# Fitting a nanobody to the helical face of BT9727_0768

The surface this nanobody covers on the UPF0342 protein BT9727_0768, from Bacillus thuringiensis subsp. konkukian, is mostly helical, with a short loop alongside. It mixes nonpolar phenylalanines and methionines with polar glutamines and glutamates.

Target sequence: MTKNIHDVAYELQKAIAENDDFKTLKESYAAVQADAASKNLFDEFRTMQLSLQQKMMQGQEITEEDNQQAQEVVVRIQQDAKITKLMETEQRLNVVIGDVNKIIMKPLEELYSAQQQA

Starting nanobody: QLQLQESGPGLVKPSETLSLTCTVSGGSITSGNYGWGWIRQPPGKGLEWIGHIDSSGKTEYNPSLENRVTISVDTSKNQFSLKLSSVTAADTAVYYCARALMYSGIPVFVDVRGQGTLVTVSS

Modelled complex:
Amino acid sequence: MTKNIHDVAYELQKAIAENDDFKTLKESYAAVQADAASKNLFDEFRTMQLSLQQKMMQGQEITEEDNQQAQEVVVRIQQDAKITKLMETEQRLNVVIGDVNKIIMKPLEELYSAQQQA
Amino acid sequence: QLQLQESGPGLVKPSETLSLTCTVSGGSITSGNYGWGWIRQPPGKGLEWIGHIDSSGKTEYNPSLENRVTISVDTSKNQFSLKLSSVTAADTAVYYCARALMYSGIPVFVDVRGQGTLVTVSS
């Protein structure tokens, strides 16, 4: 009874799609998009975050003004219940995905560890 | 209150490895939602991000430095470290360790920074 690795990967994909946190993520994302104030604030947060990441990856200066602006946006984010639910749900799902990745990589990690001990 | 303190040699010879340690006090390095990283400021220039490590051990490095950088954590000592290999005079800078709030694996802002330590690369 030999399992095809790709068939198992598609079963995993289905399990992720049926995961309660994934369903909640879709619902919370839709709730944010449906409320203009929440949508605009979340878009501002994501744009700011991606701009900072771009500066970091290009070696550009990160100013105290950049940091203070980001902190001010986060304060407003924390006061928005729709966005905080979205962000908390995404963090929970990211943990699940991270755990799955660790499980998948385990055989290679063990092989490489055995080579290092030799 | 969480505090960060850099330690390590202030003088490093060209081609050698720059090694710094950041000691975290007043909080745990294993706290979620944070990245632990290093930034530097060469003389007369702005701050440059070097890299960071998150609570899961995942690292991300400045692409211009990634061949030479290792960031690691020692949870038993509540410390994280920077190793920068094959240094030249261009690596002379004030080095800061920092904690950043993270979302989706990407930094949002630095909320705690050390005082900085000058590292000079010179013969």

All structures here are computer models, and all outcomes are predicted by scoring them rather than measured. Numbering runs sequentially along each chain, without an antibody scheme, and residues belong to the binder unless marked as the target's. Each step modifies the best design so far, called the template.

At the start, the CDR3 loop supplies most of the contact. Tyr103 lies among target Phe45, Arg46, Gln49, Met87 and Glu90, Pro107 meets target Met56, and Phe109 covers target Ala70, Gln71 and Val74.

## CDR3 across the helices

Step 1 puts phenylalanine in place of Tyr103, leucine in place of Ile106 and tyrosine in place of Phe109, a combination predicted to be neutral. Without its hydroxyl, residue 103 loses a hydrogen bond to target Glu90, but the ring stays in its site and reaches target Phe42. Leu106 keeps the old contacts, and Tyr109 adds target Asn67. These conservative replacements appear to balance, and the template stands.

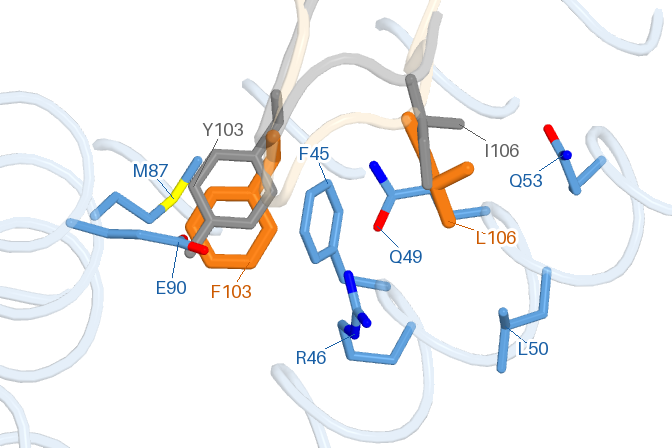
Phenylalanine in place of Tyr103 and leucine in place of Ile106 near target Phe45, Gln49 and Glu90, with old side chains gray, new ones orange and target residues blue. In every panel, a dashed line is a polar contact in that particular model; the discussion ignores those that don't recur across predictions.

Step 2 uses isoleucine in place of Tyr103, leucine in place of Val108 and asparagine in place of Phe109, and is far inferior by the score. The old residues cover target Phe45, Met87 and Val74, whereas the variant cannot be placed reliably. Removing both aromatic rings may cost too much packing, but there are no trustworthy new contacts to confirm this.

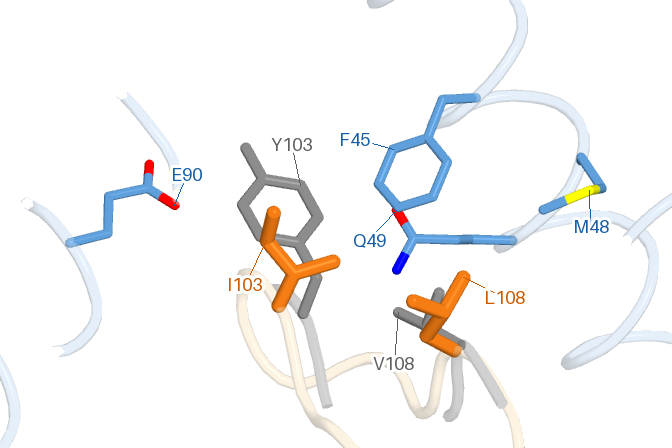
Isoleucine in place of Tyr103 and leucine in place of Val108 near target Phe45, Met48 and Gln49, with the old binder superimposed on the new pose.

With tyrosine in place of Leu101, threonine in place of Pro107 and lysine in place of Phe109, step 3 is predicted to be deleterious. Leu101 and Phe109 both rest against target Val74, and neither successor does. Tyr101 only grazes target Met87 and Gln91, while Lys109 meets target Asn67 and hydrogen-bonds to target Gln71. Thr107 retains target Met56. Uncovering the nonpolar valine is a plausible cost.

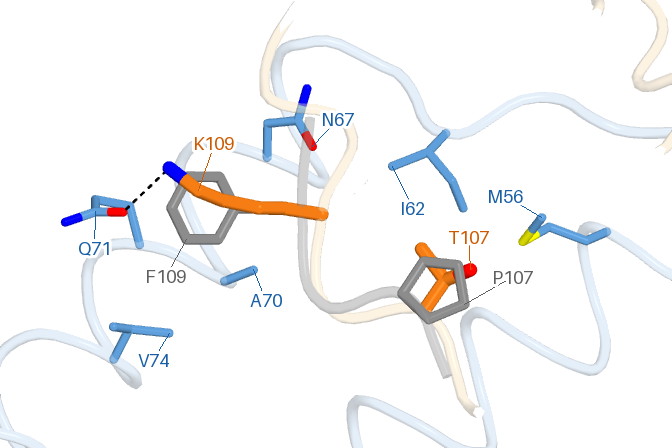
Lysine in place of Phe109 and threonine in place of Pro107, with target Met56, Asn67, Gln71 and Val74.

Step 4 introduces proline in place of Phe109 and isoleucine in place of Val110, and is slightly superior by the score. Pro109 leaves the ring's patch for target Met56, and residue 110 exchanges a backbone hydrogen bond to target Asn67 for packing against it. Framework Gly46 and Leu47 gain backbone hydrogen bonds to the target loop at Glu61 and Ile62, which may compensate, although Tyr103 loses its bond to target Glu90. Both replacements enter the template.

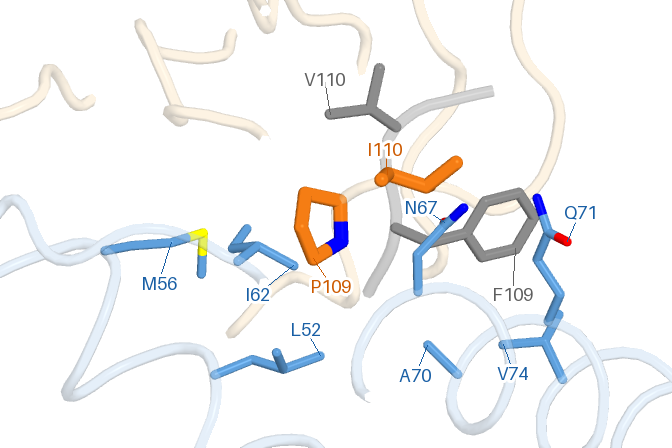
Proline in place of Phe109 and isoleucine in place of Val110, with target Met56, Ile62, Asn67 and Val74.

## The site around target Phe45 and its flank

Step 5 combines isoleucine in place of Ser56 in CDR2 with phenylalanine in place of Tyr103 and alanine in place of Ser104, and is predicted to be beneficial. Phe103 keeps the tyrosine's neighbours, including target Phe42, Phe45, Leu86 and Met87. Ala104 still bonds to target Glu90 through its backbone, and Ile56 brushes target Gly98, where serine had no lasting partner. Shedding hydroxyls that make no bond to the target may ease burial, though no replacement is tested alone. All three are carried forward.

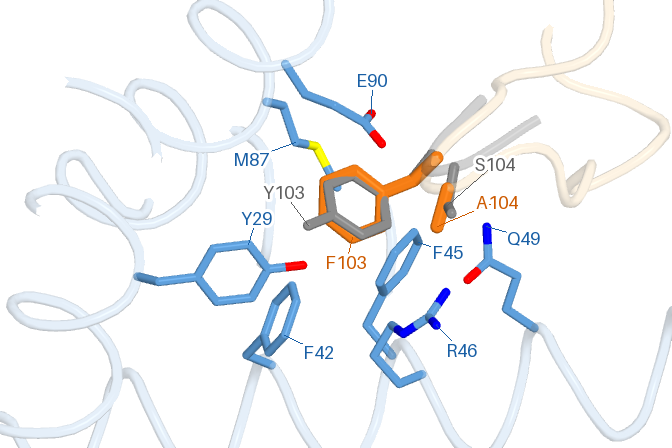
Phenylalanine in place of Tyr103 and alanine in place of Ser104, with target Phe42, Phe45, Met87 and Glu90.

## Along the target helix from Gln49 to Met56

Step 6 brings arginine in place of Thr30 in CDR1, leucine in place of Ile106 and leucine in place of Pro107. Together they are predicted to be very harmful. Unlike the unengaged threonine, Arg30 approaches target Lys102, another positive charge. Leu106 trades target Gln53 for target Arg46 and Leu50, while residue 107 loses target Met56 and merely skims target Gln49. Repulsion and lost packing could both contribute.

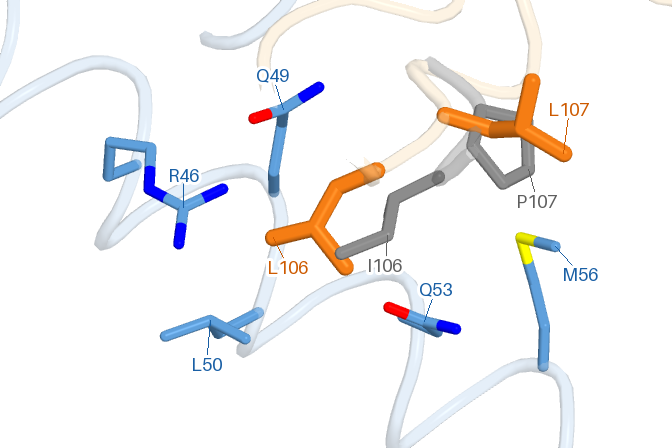
Leucines in place of Ile106 and Pro107, with target Arg46, Gln49, Leu50 and Met56.

Leucine in place of Ile106, alone in step 7, is inferior by the score. Both isomers touch target Gln49 and Gln53, so local contacts do not explain the result. The binder does shift, however, and the bonds from Gly46 and Leu47 to the target loop disappear, suggesting a cost paid at a distance.

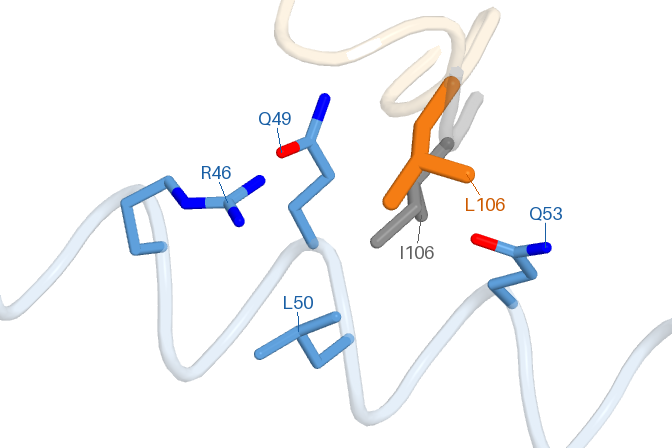
Leucine in place of Ile106, with target Arg46, Gln49, Leu50 and Gln53.

Step 8 pairs leucine in place of Ile106 with tyrosine in place of Pro109 and is predicted to be neutral, leaving the template unchanged. Leu106 again keeps the local contacts. Residue 109 leaves target Met56 and spreads over target Asn67, Ala70, Gln71 and Val74. Comparison with step 7 suggests that this broad ring contact offsets the leucine's cost.

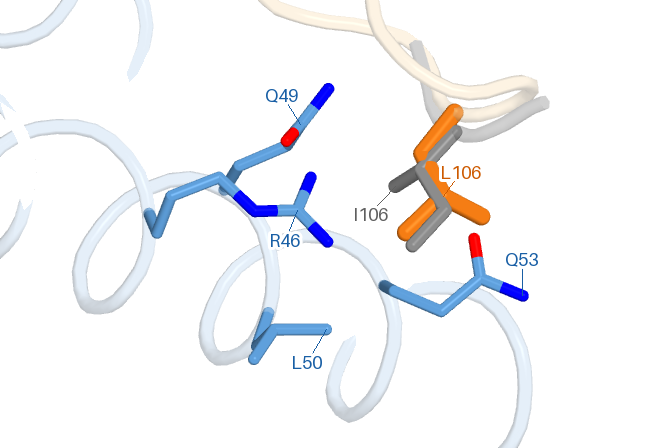
Leucine in place of Ile106 beside target Gln49, Leu50 and Gln53.

In step 9, leucine in place of Ile106, leucine in place of Pro107 and tyrosine in place of Pro109 are predicted to be helpful. The binder shifts, and Leu107 reaches target Leu52 as well as the proline's partner, target Met56. Leu106 adds target Leu50, Tyr109 sits as in step 8, and the Gly32 backbone bonds to target Asn94. Only Leu107 separates this design from step 8, so it earns the credit in this setting, probably through its longer nonpolar reach. It lacks these contacts in step 6, so its value seems to depend on the surrounding sequence. All three replacements join the template.

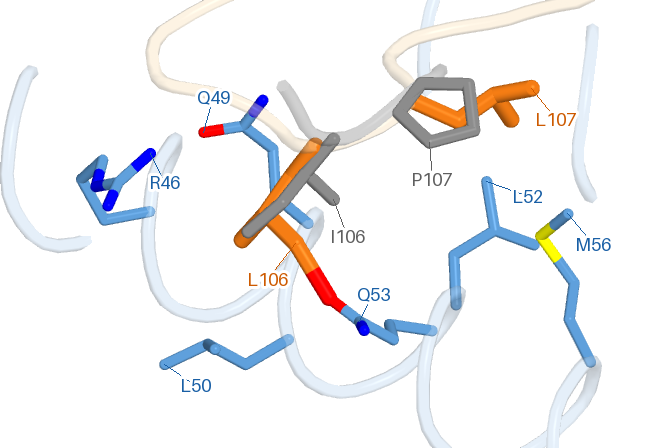
Leucines in place of Ile106 and Pro107, with target Leu50, Leu52, Gln53 and Met56.

## Both sides of the CDR3 footprint

Step 10 has tyrosine in place of His52 in CDR2, isoleucine in place of Val108 and histidine in place of Tyr109. By the score it is far inferior. Tyr52 presses more fully on target Met56, and Ile108 extends beyond target Phe45 to target Gln49 and Val74, while His109 loses target Asn67. The Gly32 bond also goes. Added bulk at 52 and 108 may displace the binder, a reminder that more local contact need not mean a better fit.

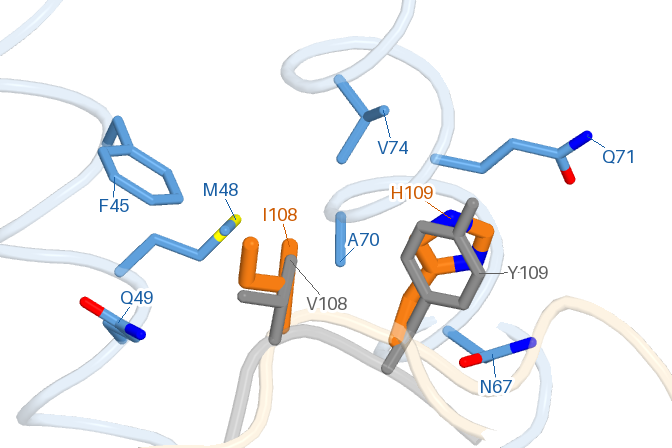
Isoleucine in place of Val108 and histidine in place of Tyr109, with target Phe45, Gln49, Asn67 and Val74.

Methionine in place of Leu106, proline in place of Tyr109 and valine in place of Ile110 make up step 11, predicted to be strongly deleterious. Met106 preserves the leucine's contacts, but residue 109 abandons the patch around target Val74 for target Leu52 and Met56. Val110 loses target Ile62, and the binder shifts. Proline was acceptable in step 4, but here it may compete for the surface that Leu107 uses.

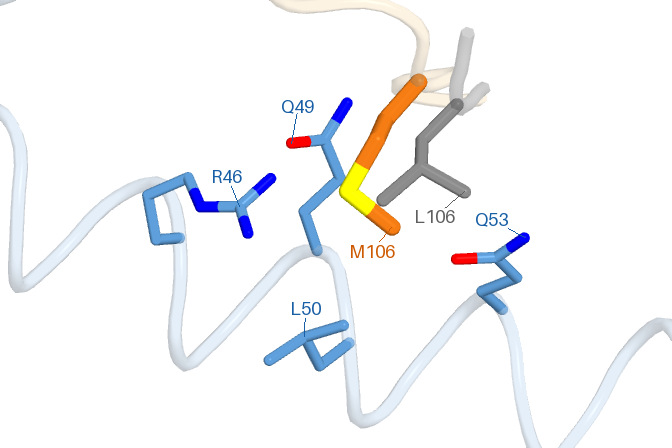
Methionine in place of Leu106, with target Arg46, Gln49, Leu50 and Gln53.

Step 12 returns tyrosine in place of Phe103, serine in place of Ala104 and isoleucine in place of Leu106, and is predicted to be very harmful. Both hydroxyls hydrogen-bond to target Glu90, yet Ile106 loses target Leu50 and Gly32 loses its bond to target Asn94. Polar groups must give up water to pair at an interface, so the new bonds may not repay these losses.

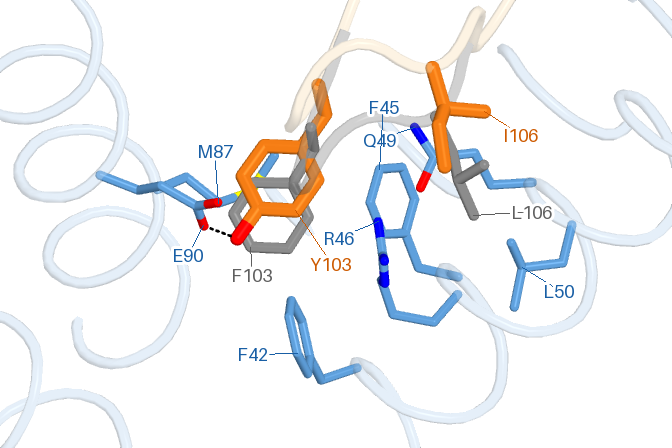
Tyrosine in place of Phe103 and isoleucine in place of Leu106, with target Phe45, Leu50, Met87 and Glu90.

## CDR1 and CDR2 beside target Asn94 to Lys102

Step 13 sets threonine in place of Ser55 and glutamine in place of Ile56, both in CDR2, and is far inferior by the score. Residue 55 loses its faint contact with target Asn94 and Gly98. Gln56 keeps the backbone bond to target Asn101 but lies on target Gly98, giving up the isoleucine's packing against target Asn94 and Ile97. A polar amide probably suits that spot less well, though the two effects cannot be separated.

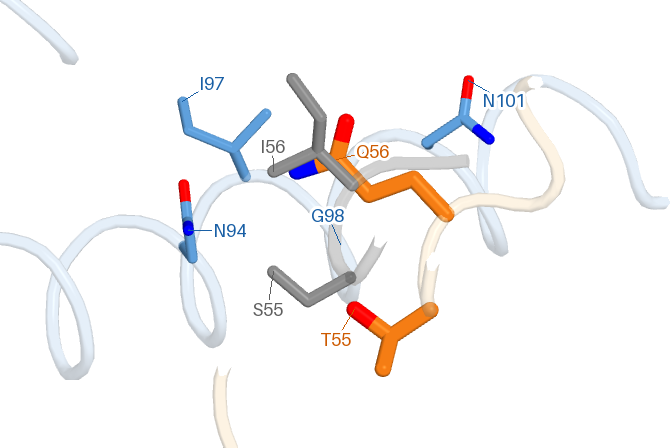
Glutamine in place of Ile56 and threonine in place of Ser55, with target Asn94, Ile97, Gly98 and Asn101.

Arginine in place of Thr30 in CDR1, alone in step 14, is predicted to be slightly beneficial. Threonine has no stable partner, whereas arginine forms a salt bridge with target Asp99. In step 6 the same residue sits near target Lys102, so the worth of the charge appears to depend on how the binder is seated. The replacement is kept.

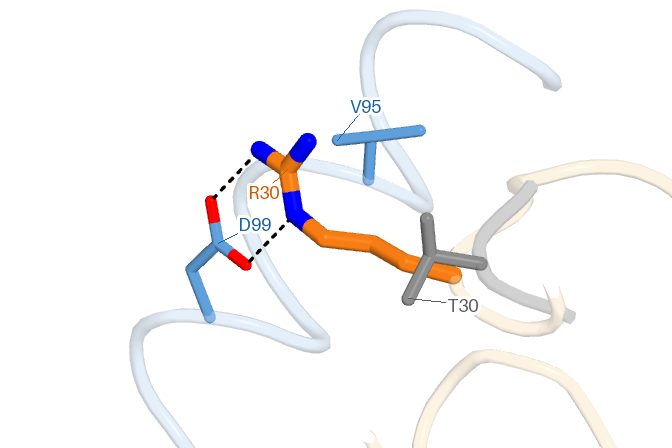
Arginine in place of Thr30, with target Val95 and Asp99.

## The whole interface

The design from step 14 is the best overall, far superior to the start by the score, and its interface is modelled with confidence. It carries Arg30, Ile56, Phe103, Ala104, Leu106, Leu107, Tyr109 and Ile110.

Final nanobody: QLQLQESGPGLVKPSETLSLTCTVSGGSIRSGNYGWGWIRQPPGKGLEWIGHIDSIGKTEYNPSLENRVTISVDTSKNQFSLKLSSVTAADTAVYYCARALMFAGLLVYIDVRGQGTLVTVSS

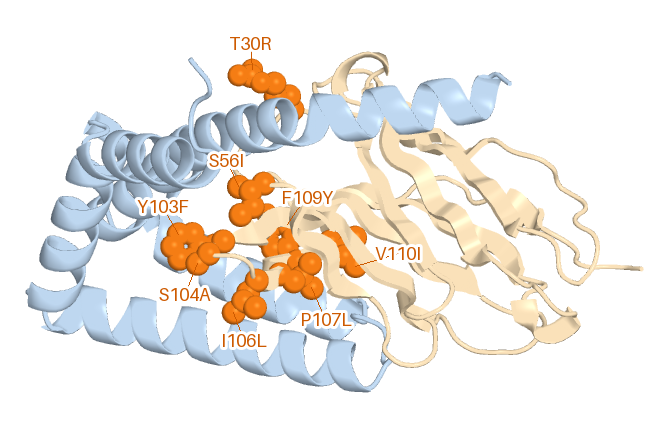
The final complex, with the target pale blue, the binder pale orange and side chains that differ from the start as orange spheres.

The predictions favor a largely nonpolar CDR3 whose backbone hydrogen-bonds to target Gln49, Asn67 and Glu90. They favor phenylalanine at 103 against target Phe42, Phe45 and Met87, with alanine beside it. Leucines at 106 and 107 follow the target helix from Gln49 to Met56, accompanied by tyrosine at 109 over target Asn67 to Val74. Valine at 108 and isoleucine at 110 complete the loop's packing. At the edge, isoleucine at 56 suits target Ile97, and arginine at 30 adds a little when it reaches target Asp99.

The same predictions disfavor combinations that remove both aromatic rings, enlarge 52 and 108, put glutamine at 56, or return the hydroxyls at 103 and 104 or the proline at 109 to the leucine-bearing loop. Most of that evidence comes from grouped replacements. They also argue against introducing Leu106 alone, and favor it together with Leu107 and Tyr109.